# Side-chain swaps in a nanobody directed at a fish longin domain

A binder at this site must cover exposed hydrophobic side chains while accommodating the charged and polar groups around them. The target, a longin domain-containing protein from teleost fish, presents a helical face running from R33 to L46, a loop bearing F47 and P48, and a strand that includes V53 and K54. All structures here are predicted, and every change in binding is a computational model's assessment of them rather than a measurement.

Target sequence: MSLILFALVVRVRDGLPLSASTDFQHNPELQERKQQLRTISKALSLFPDRGVVKGHDLNIYFLSSEGVSYMSVCDARLPAAMAFCFLEDLRWEFTAHMDNAKVALAARPYPFLEFGM

Starting nanobody: QVQLQESGGGLVQAGSSLRLACAATGSTSSAQLSGWYRQAPGKQRGMVAIIFSPDLIAYADSVKGRFTISRDNAKNTVYLQMNSLKPEDTATYYCHAFFDDDDDDEDPDGVYWGQGTQVTVSS

Backbone model:
């Protein structure tokens, strides 16, 4: 069972969701944290380029780079270093497969669903 | 129309504590996020702490374990308890509130800032 429960890639300037992991769980706490993550994604200008929003059971980790933010909901037992390693890997994979111009010009949510996780 | 007013700043010696308060008026809605930034002379504004809920909080690394953010929704007030103050904590402290932009035209949306309160920590 992975301690990384959800991942979201957003455009920093407006919070447009670009890609998200598949989530088969219907855990109400995870769904609440995912909604909170969406709100944070719209307010990324208030946050540094990386960090953690700590919760009791589920933490939100984020890393922003070159106009894109890589965000995850993780079980609080996951070491922070592993959460950031995951986000760095996600950034590498996303930037290797995606066109910066397409990211900047995207007008609809989830235009890069084929990226997946 | 939303107005934020900071209070509680002052001049203190290193090792002292202060409690900042930020009272909000002009909205019946609660902010989605509230928090504190600080700006020292010659530096850019930096995040200190942001609160979503009592159990979902972010802190800057430089203040973890020393500062505590909390919110009293009945008073529409956000607090920053600052313990073990150091000279490098000297700054103007600004509170902010973020309201999510839904389609309710009468609700505030976006980010609002207070005017700031000075904290000076002497060695």
């Amino acid at each position: 069972m992975s301690l990384i429960l959800f991942a979201l890639v957003v455009r920093v300037r407006d919070g447009l969701p670009l890609s998200a992991s598949t989530d088969f769980q219907h855990n109400p706490e995870l769904q609440e944290r995912k909604q909170q993550l969406r709100t944070i994604s719209k307010a990324l200008s208030l946050f540094p380029d990386r960090g953690v929003v700590k919760g009791h059971d589920l933490n939100i980790y984020f890393l922003s780079s070159e106009g894109v933010s890589y965000m995850s909901v993780c079980d609080a037992r996951l070491p922070a270093a592993m959460a950031f390693c995951f986000l760095e890997d996600l950034r590498w994979e996303f930037t290797a497969h995606m066109d910066n111009a397409k990211v900047a010009l995207a007008a609809r949510p989830y235009p890069f669903l084929e990226f997946g996780m | 129309q939303v107005q934020l007013q900071e209070s509680g700043g002052g001049l203190v010696q290193a090792g002292s504590s202060l409690r900042l308060a930020c009272a909000a008026t002009g909205s019946t809605s609660s902010a989605q996020l509230s928090g504190w930034y600080r700006q020292a002379p010659g530096k850019q504004r930096g995040m200190v702490a942001i609160i979503f809920s009592p159990d979902l909080i972010a802190y800057a690394d430089s203040v973890k374990g020393r500062f505590t953010i909390s919110r009293d929704n009945a008073k529409n007030t956000v607090y920053l308890q600052m313990n073990s103050l150091k000279p490098e904590d000297t700054a103007t402290y600004y509170c902010h509130a973020f309201f999510d932009d839904d389609d309710d035209d009468e609700d505030p949306d976006g980010v609002y800032w207070g005017q700031g309160t000075q904290v000076t920590v002497s060695s």

Residues are numbered sequentially along each chain, without an antibody numbering scheme. Swaps are always in the binder, and each mutant is built on and compared with the running best, initially the starting nanobody.

## CDR2 and the CDR3 salt bridge

The first mutant combines L to I at position 56 with D to E at position 100, and it ranks far worse. In the starting design, L56 of CDR2 lies against target R33, Q36, V53 and I60, while D100 of CDR3 forms a salt bridge with target K42. The mutant cannot be placed reliably on the target. Isoleucine branches closer to the backbone and glutamate lengthens the acid, but their effects cannot be separated here.

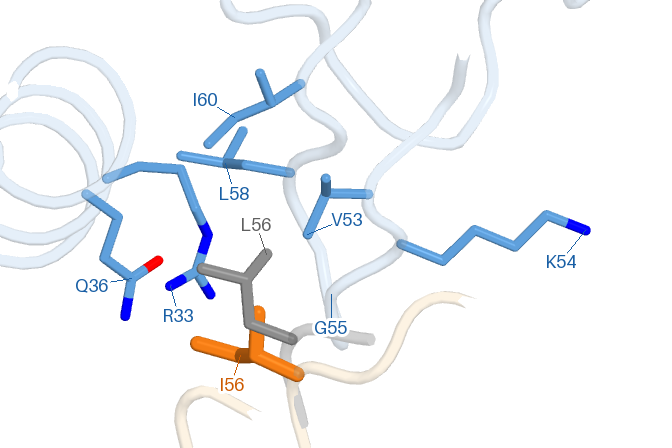
L to I at position 56 near target R33, Q36, V53 and I60, with the old side chain in gray, the new one in orange and target residues in blue. In every panel, a dashed line is a polar contact in that particular model; some don't hold up in repeat predictions, and the text doesn't count them.

With D to L at position 100 alone, predicted affinity is far lower. No dependable complex emerges. Leucine resembles aspartate in shape but has no charge, so loss of the salt bridge to target K42 is the likely cause.

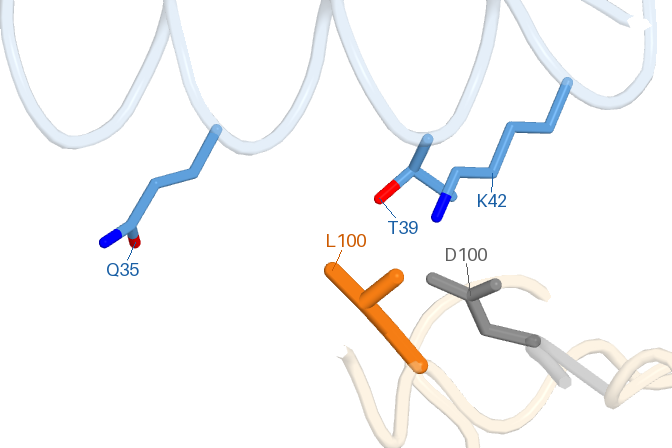
D to L at position 100, with target Q35, T39 and K42.

Pairing F to Y at position 52 with D to E at position 100 sends computed binding sharply down. F52 of CDR2 rests on target Q36 and T39, where an added hydroxyl would need room and a hydrogen-bonding partner. The binding mode becomes uncertain, and neither swap can be singled out.

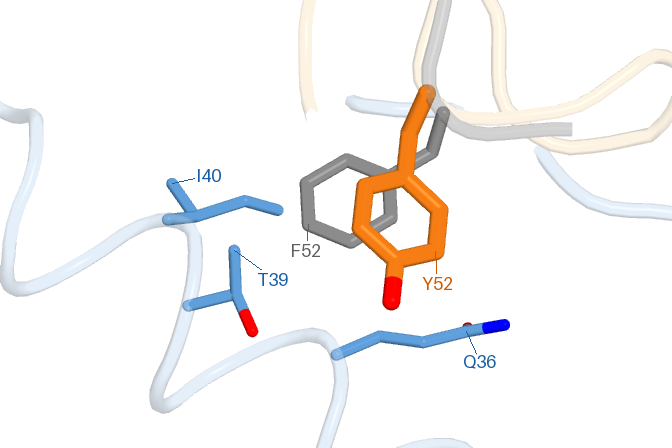
F to Y at position 52, with target Q36, T39 and I40.

A mutant with D to S at position 55 ranks worse. The CDR2 aspartate only grazes target R33, K54, G55 and H56, whereas serine hydrogen-bonds to the backbone of target V52 and K54. Binder F52 also reaches target V53, but binder L56 loses target R33. The new hydrogen bonds may not compensate for removing a negative charge near that arginine.

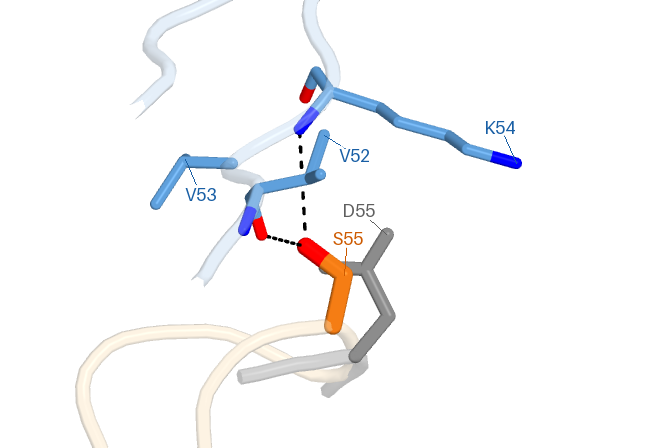
D to S at position 55, with the old binder laid onto the new pose and target V52, V53 and K54 shown.

Swapping I to L at position 50 underperforms badly in silico. I50 of CDR2 sits against target L46 and F47, and the leucine mutant has no trustworthy pose. Because the two side chains are isomers, this hydrophobic patch appears sensitive to shape as well as size.

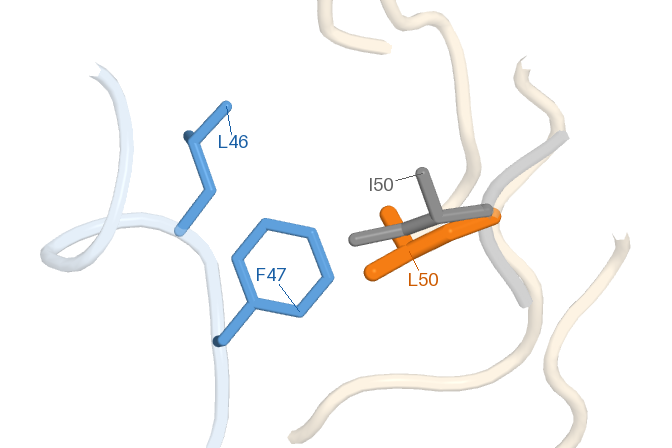
I to L at position 50, with target L46 and F47.

When S to T at position 53 accompanies D to T at position 55, predicted affinity is much lower. Both original residues lie at the fringe of the interface, S53 near target Q36 and D55 near target R33. Lost charge or added branching could disturb CDR2, but the model gives no firm arrangement from which to judge.

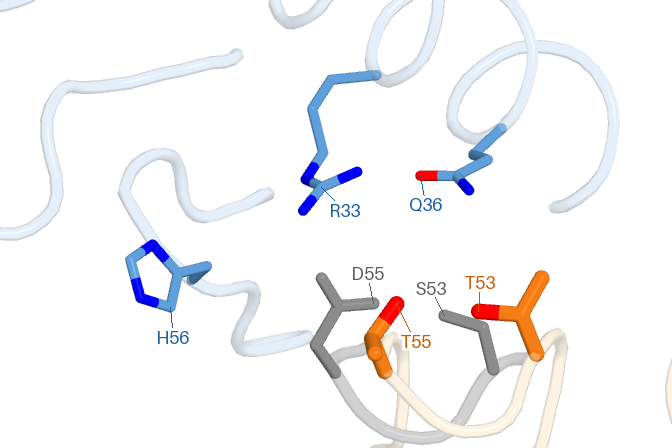
D to T at position 55 and S to T at position 53, with target R33, Q36 and H56.

## CDR1 and CDR3 along the helix and loop

The mutant carrying L to I at position 33 and V to Y at position 111 ranks far worse. L33 of CDR1 contacts target F47, and V111 of CDR3 contacts target L46. Tyrosine might crowd the latter, or isoleucine might fit the former poorly; with the pose unresolved, both remain possible.

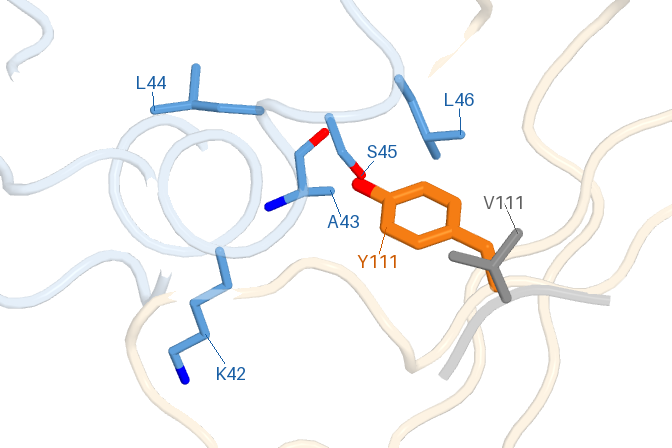
V to Y at position 111, with the mutant laid onto the earlier design's pose beside target K42 through L46.

With L to M at position 33 and E to D at position 106, computed binding goes up, and this mutant becomes the running best. The longer, flexible methionine retains target F47 and reaches T39. Binder F52 gains target V53, while binder Q32 gives up T39. Position 106 in CDR3 has no persistent target contact in either form. Methionine offers the more visible explanation, although the pairing prevents assigning it the credit.

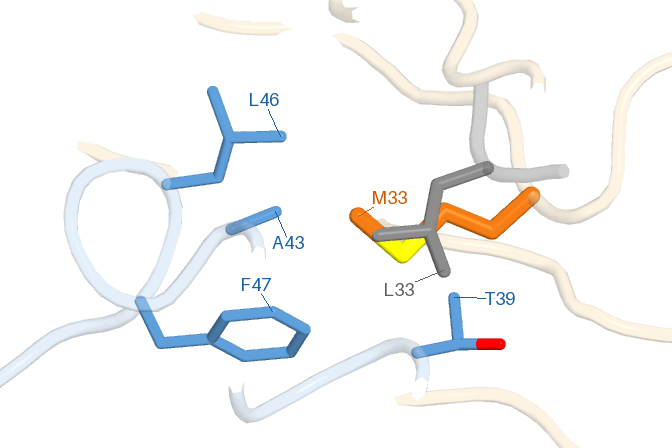
L to M at position 33, with target T39, A43, L46 and F47.

Predicted affinity is lower after swapping F to L at position 98. The CDR3 phenylalanine spans target T39, K42 and A43, whereas leucine keeps only T39. A broad ring seems better able to cover this turn of the helix, including the hydrocarbon part of the lysine.

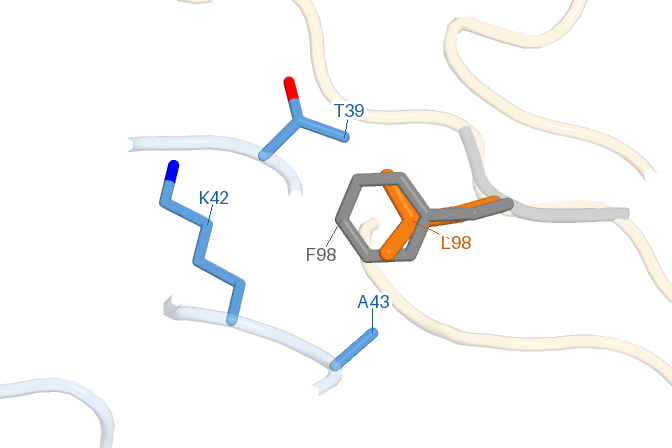
F to L at position 98, with target T39, K42 and A43.

Combining F to L at position 98 with D to L at position 100 underperforms by a wide margin in silico. L98 again holds only target T39, and L100 merely brushes that residue, abandoning both the packing and the salt bridge with target K42. Binder D106 now makes a backbone hydrogen bond with K42, and binder P108 leans against it. These contacts appear to be poor substitutes for the ring and the acid.

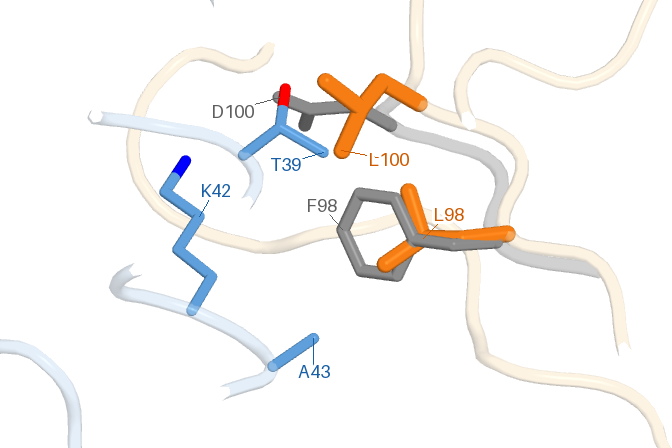
F to L at position 98 and D to L at position 100, with target T39, K42 and A43.

## CDR2 between the strand and the helix

The mutant with I to T at position 57 ranks better and is carried forward as the running best. Both residues make the same backbone-to-backbone hydrogen bond with target K54, so the contacts do not explain the gain. Threonine may preserve a strand-favoring branched shape while exposing less hydrophobic surface.

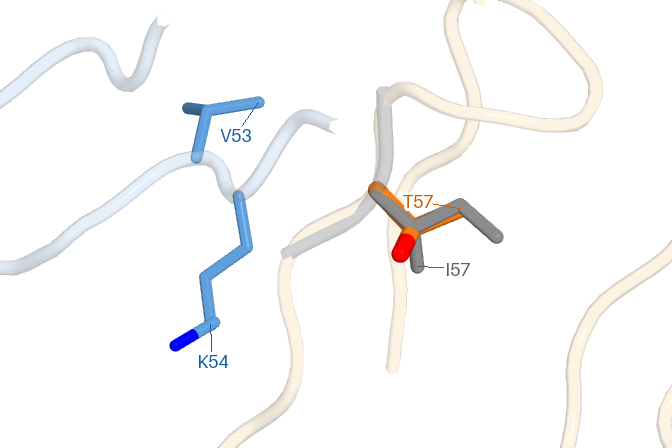
I to T at position 57, with target V53 and K54.

Computed binding falls steeply with I to T at position 50 plus T to I at position 57. Position 50 still touches target F47 and position 57 keeps its backbone bond to target K54, but binder F52 loses target Q36. Undoing the previous swap presumably costs something, and a smaller, polar residue against F47 may add to the penalty.

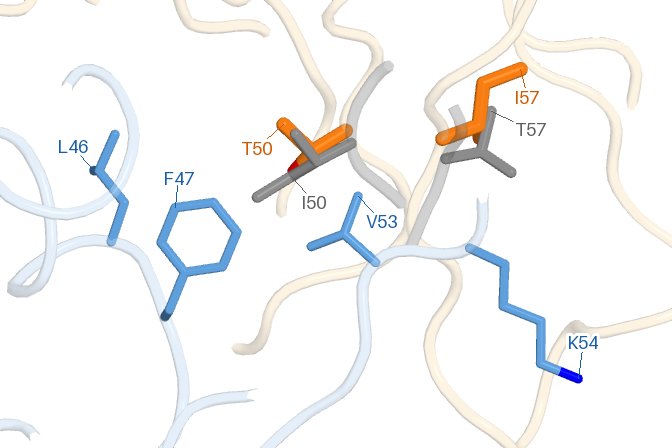
T to I at position 57 and I to T at position 50, with target L46, F47, V53 and K54.

A to Y at position 58, together with D to P at position 105, ranks worse. The CDR2 alanine touches only target V53; tyrosine extends to P48, V52 and F62 as well, and binder M47 gains target F47. However, binder F52 loses target Q36 and T39, suggesting that bulk at the strand draws CDR2 off the helix. Position 105 makes no lasting contact, though proline could alter the CDR3 conformation.

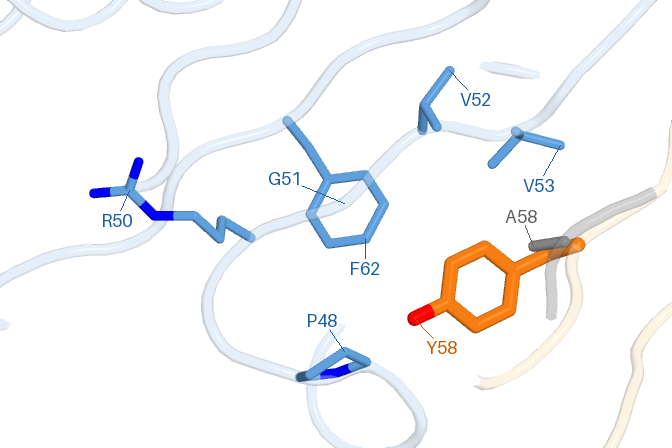
A to Y at position 58, with target P48, V52, V53 and F62.

The mutant with F to L at position 52 and D to G at position 107 outperforms the running best in silico and replaces it. By this stage F52 contacts target Q36, T39, I40, F47 and V53; leucine keeps just the helical residues Q36, T39 and I40. Binder I50 regains target L46, while binder M33 loses target T39. The smaller side chain may let its neighbors settle. Alternatively, glycine may help by loosening the very acidic CDR3 and reducing its charge, although position 107 has no stable target contact before or after.

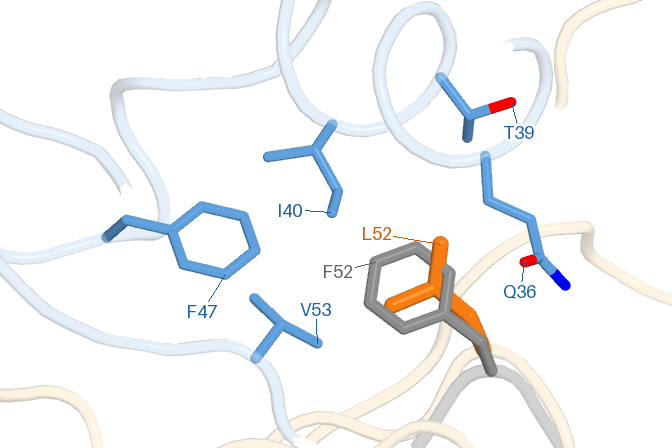
F to L at position 52, with target Q36, T39, I40, F47 and V53.

## The helical face and its flanking charges

Swapping M to L at position 33 leaves predicted affinity about the same, and methionine is retained. M33 now contacts target I40 and F47. Leucine keeps only F47, but binder Q32 recovers target T39, perhaps offsetting the loss. In this background, methionine has no clear advantage.

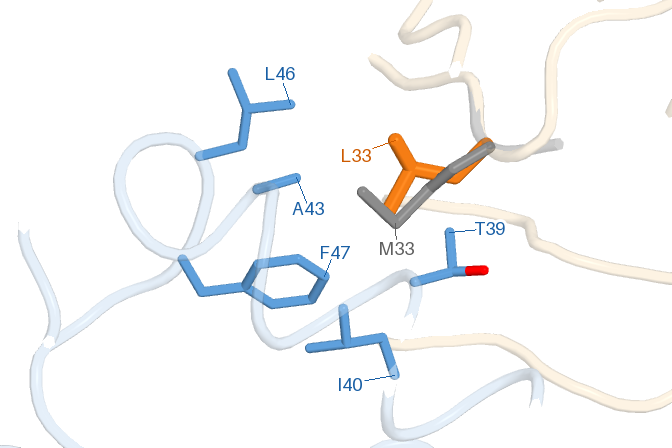
M to L at position 33, with target T39, I40, A43, L46 and F47.

With D to E at position 100 on its own, computed binding is essentially unchanged, so aspartate stays. Glutamate preserves the packing and salt bridge with target K42 and adds packing and a hydrogen bond at target T39. Charge thus seems to matter more than length. This casts suspicion on the swaps at positions 56 and 52 in the earlier glutamate mutants, although their background differed.

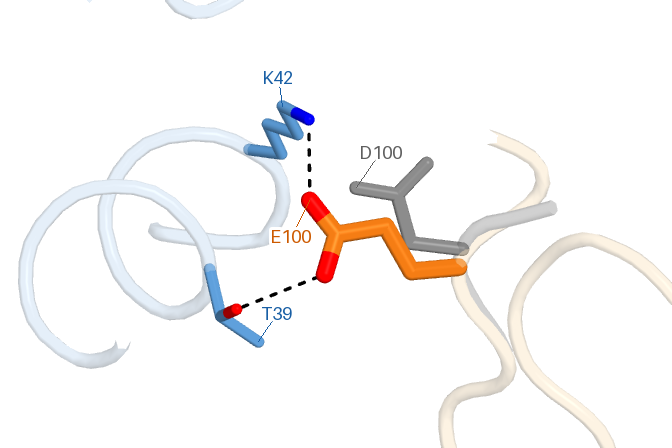
D to E at position 100, with target T39 and K42.

D to H at position 55, paired with A to V at position 58, ranks far worse. In the running best, D55 forms a salt bridge with target R33; histidine loses it and only skims target K54, G55 and H56. Valine contacts target V53 just as alanine does. The missing charge is a plausible cause, consistent with the serine and threonine mutants, but the extra bulk at position 58 may contribute.

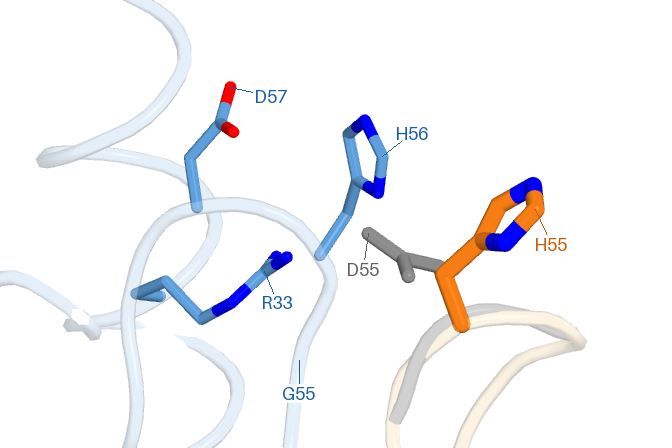
D to H at position 55, with target R33, G55, H56 and D57.

## The interface as a whole

The best design overall carries L to M at position 33, F to L at position 52, I to T at position 57, E to D at position 106 and D to G at position 107. It ranks far better than the starting nanobody, and its interface is predicted with confidence.

Final nanobody: QVQLQESGGGLVQAGSSLRLACAATGSTSSAQMSGWYRQAPGKQRGMVAIILSPDLTAYADSVKGRFTISRDNAKNTVYLQMNSLKPEDTATYYCHAFFDDDDDDDGPDGVYWGQGTQVTVSS

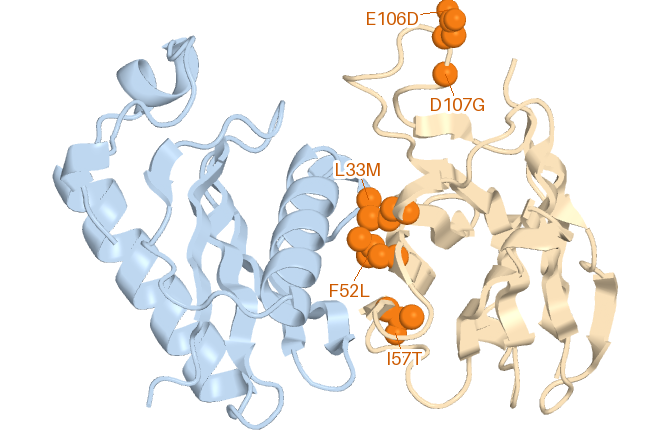
The final complex, with the target in pale blue, the binder in pale orange and side chains that differ from the start as orange spheres.

The predictions favor a closely fitted hydrophobic center flanked by acids. Target L46 and F47 are best matched by isoleucine at binder position 50, with methionine or leucine at 33. Binder Y37, H96, V111 and W113 also surround L46, and Y37 hydrogen-bonds to the target backbone. Along the helix, the preferred design has phenylalanine at 98 and leucines at 52 and 56. At the strand, it has threonine at 57, bonded through its backbone to target K54, and a small alanine at 58 against target V53.

At the edges, the predictions favor aspartate at 55 for target R33 and either acid at 100 for target K42. They disfavor removing those charges, shrinking the ring at 98 or reshaping the side chain at 50. Larger residues at 58 and 111 and isoleucine at 56 also warrant caution, although these appear only in paired swaps.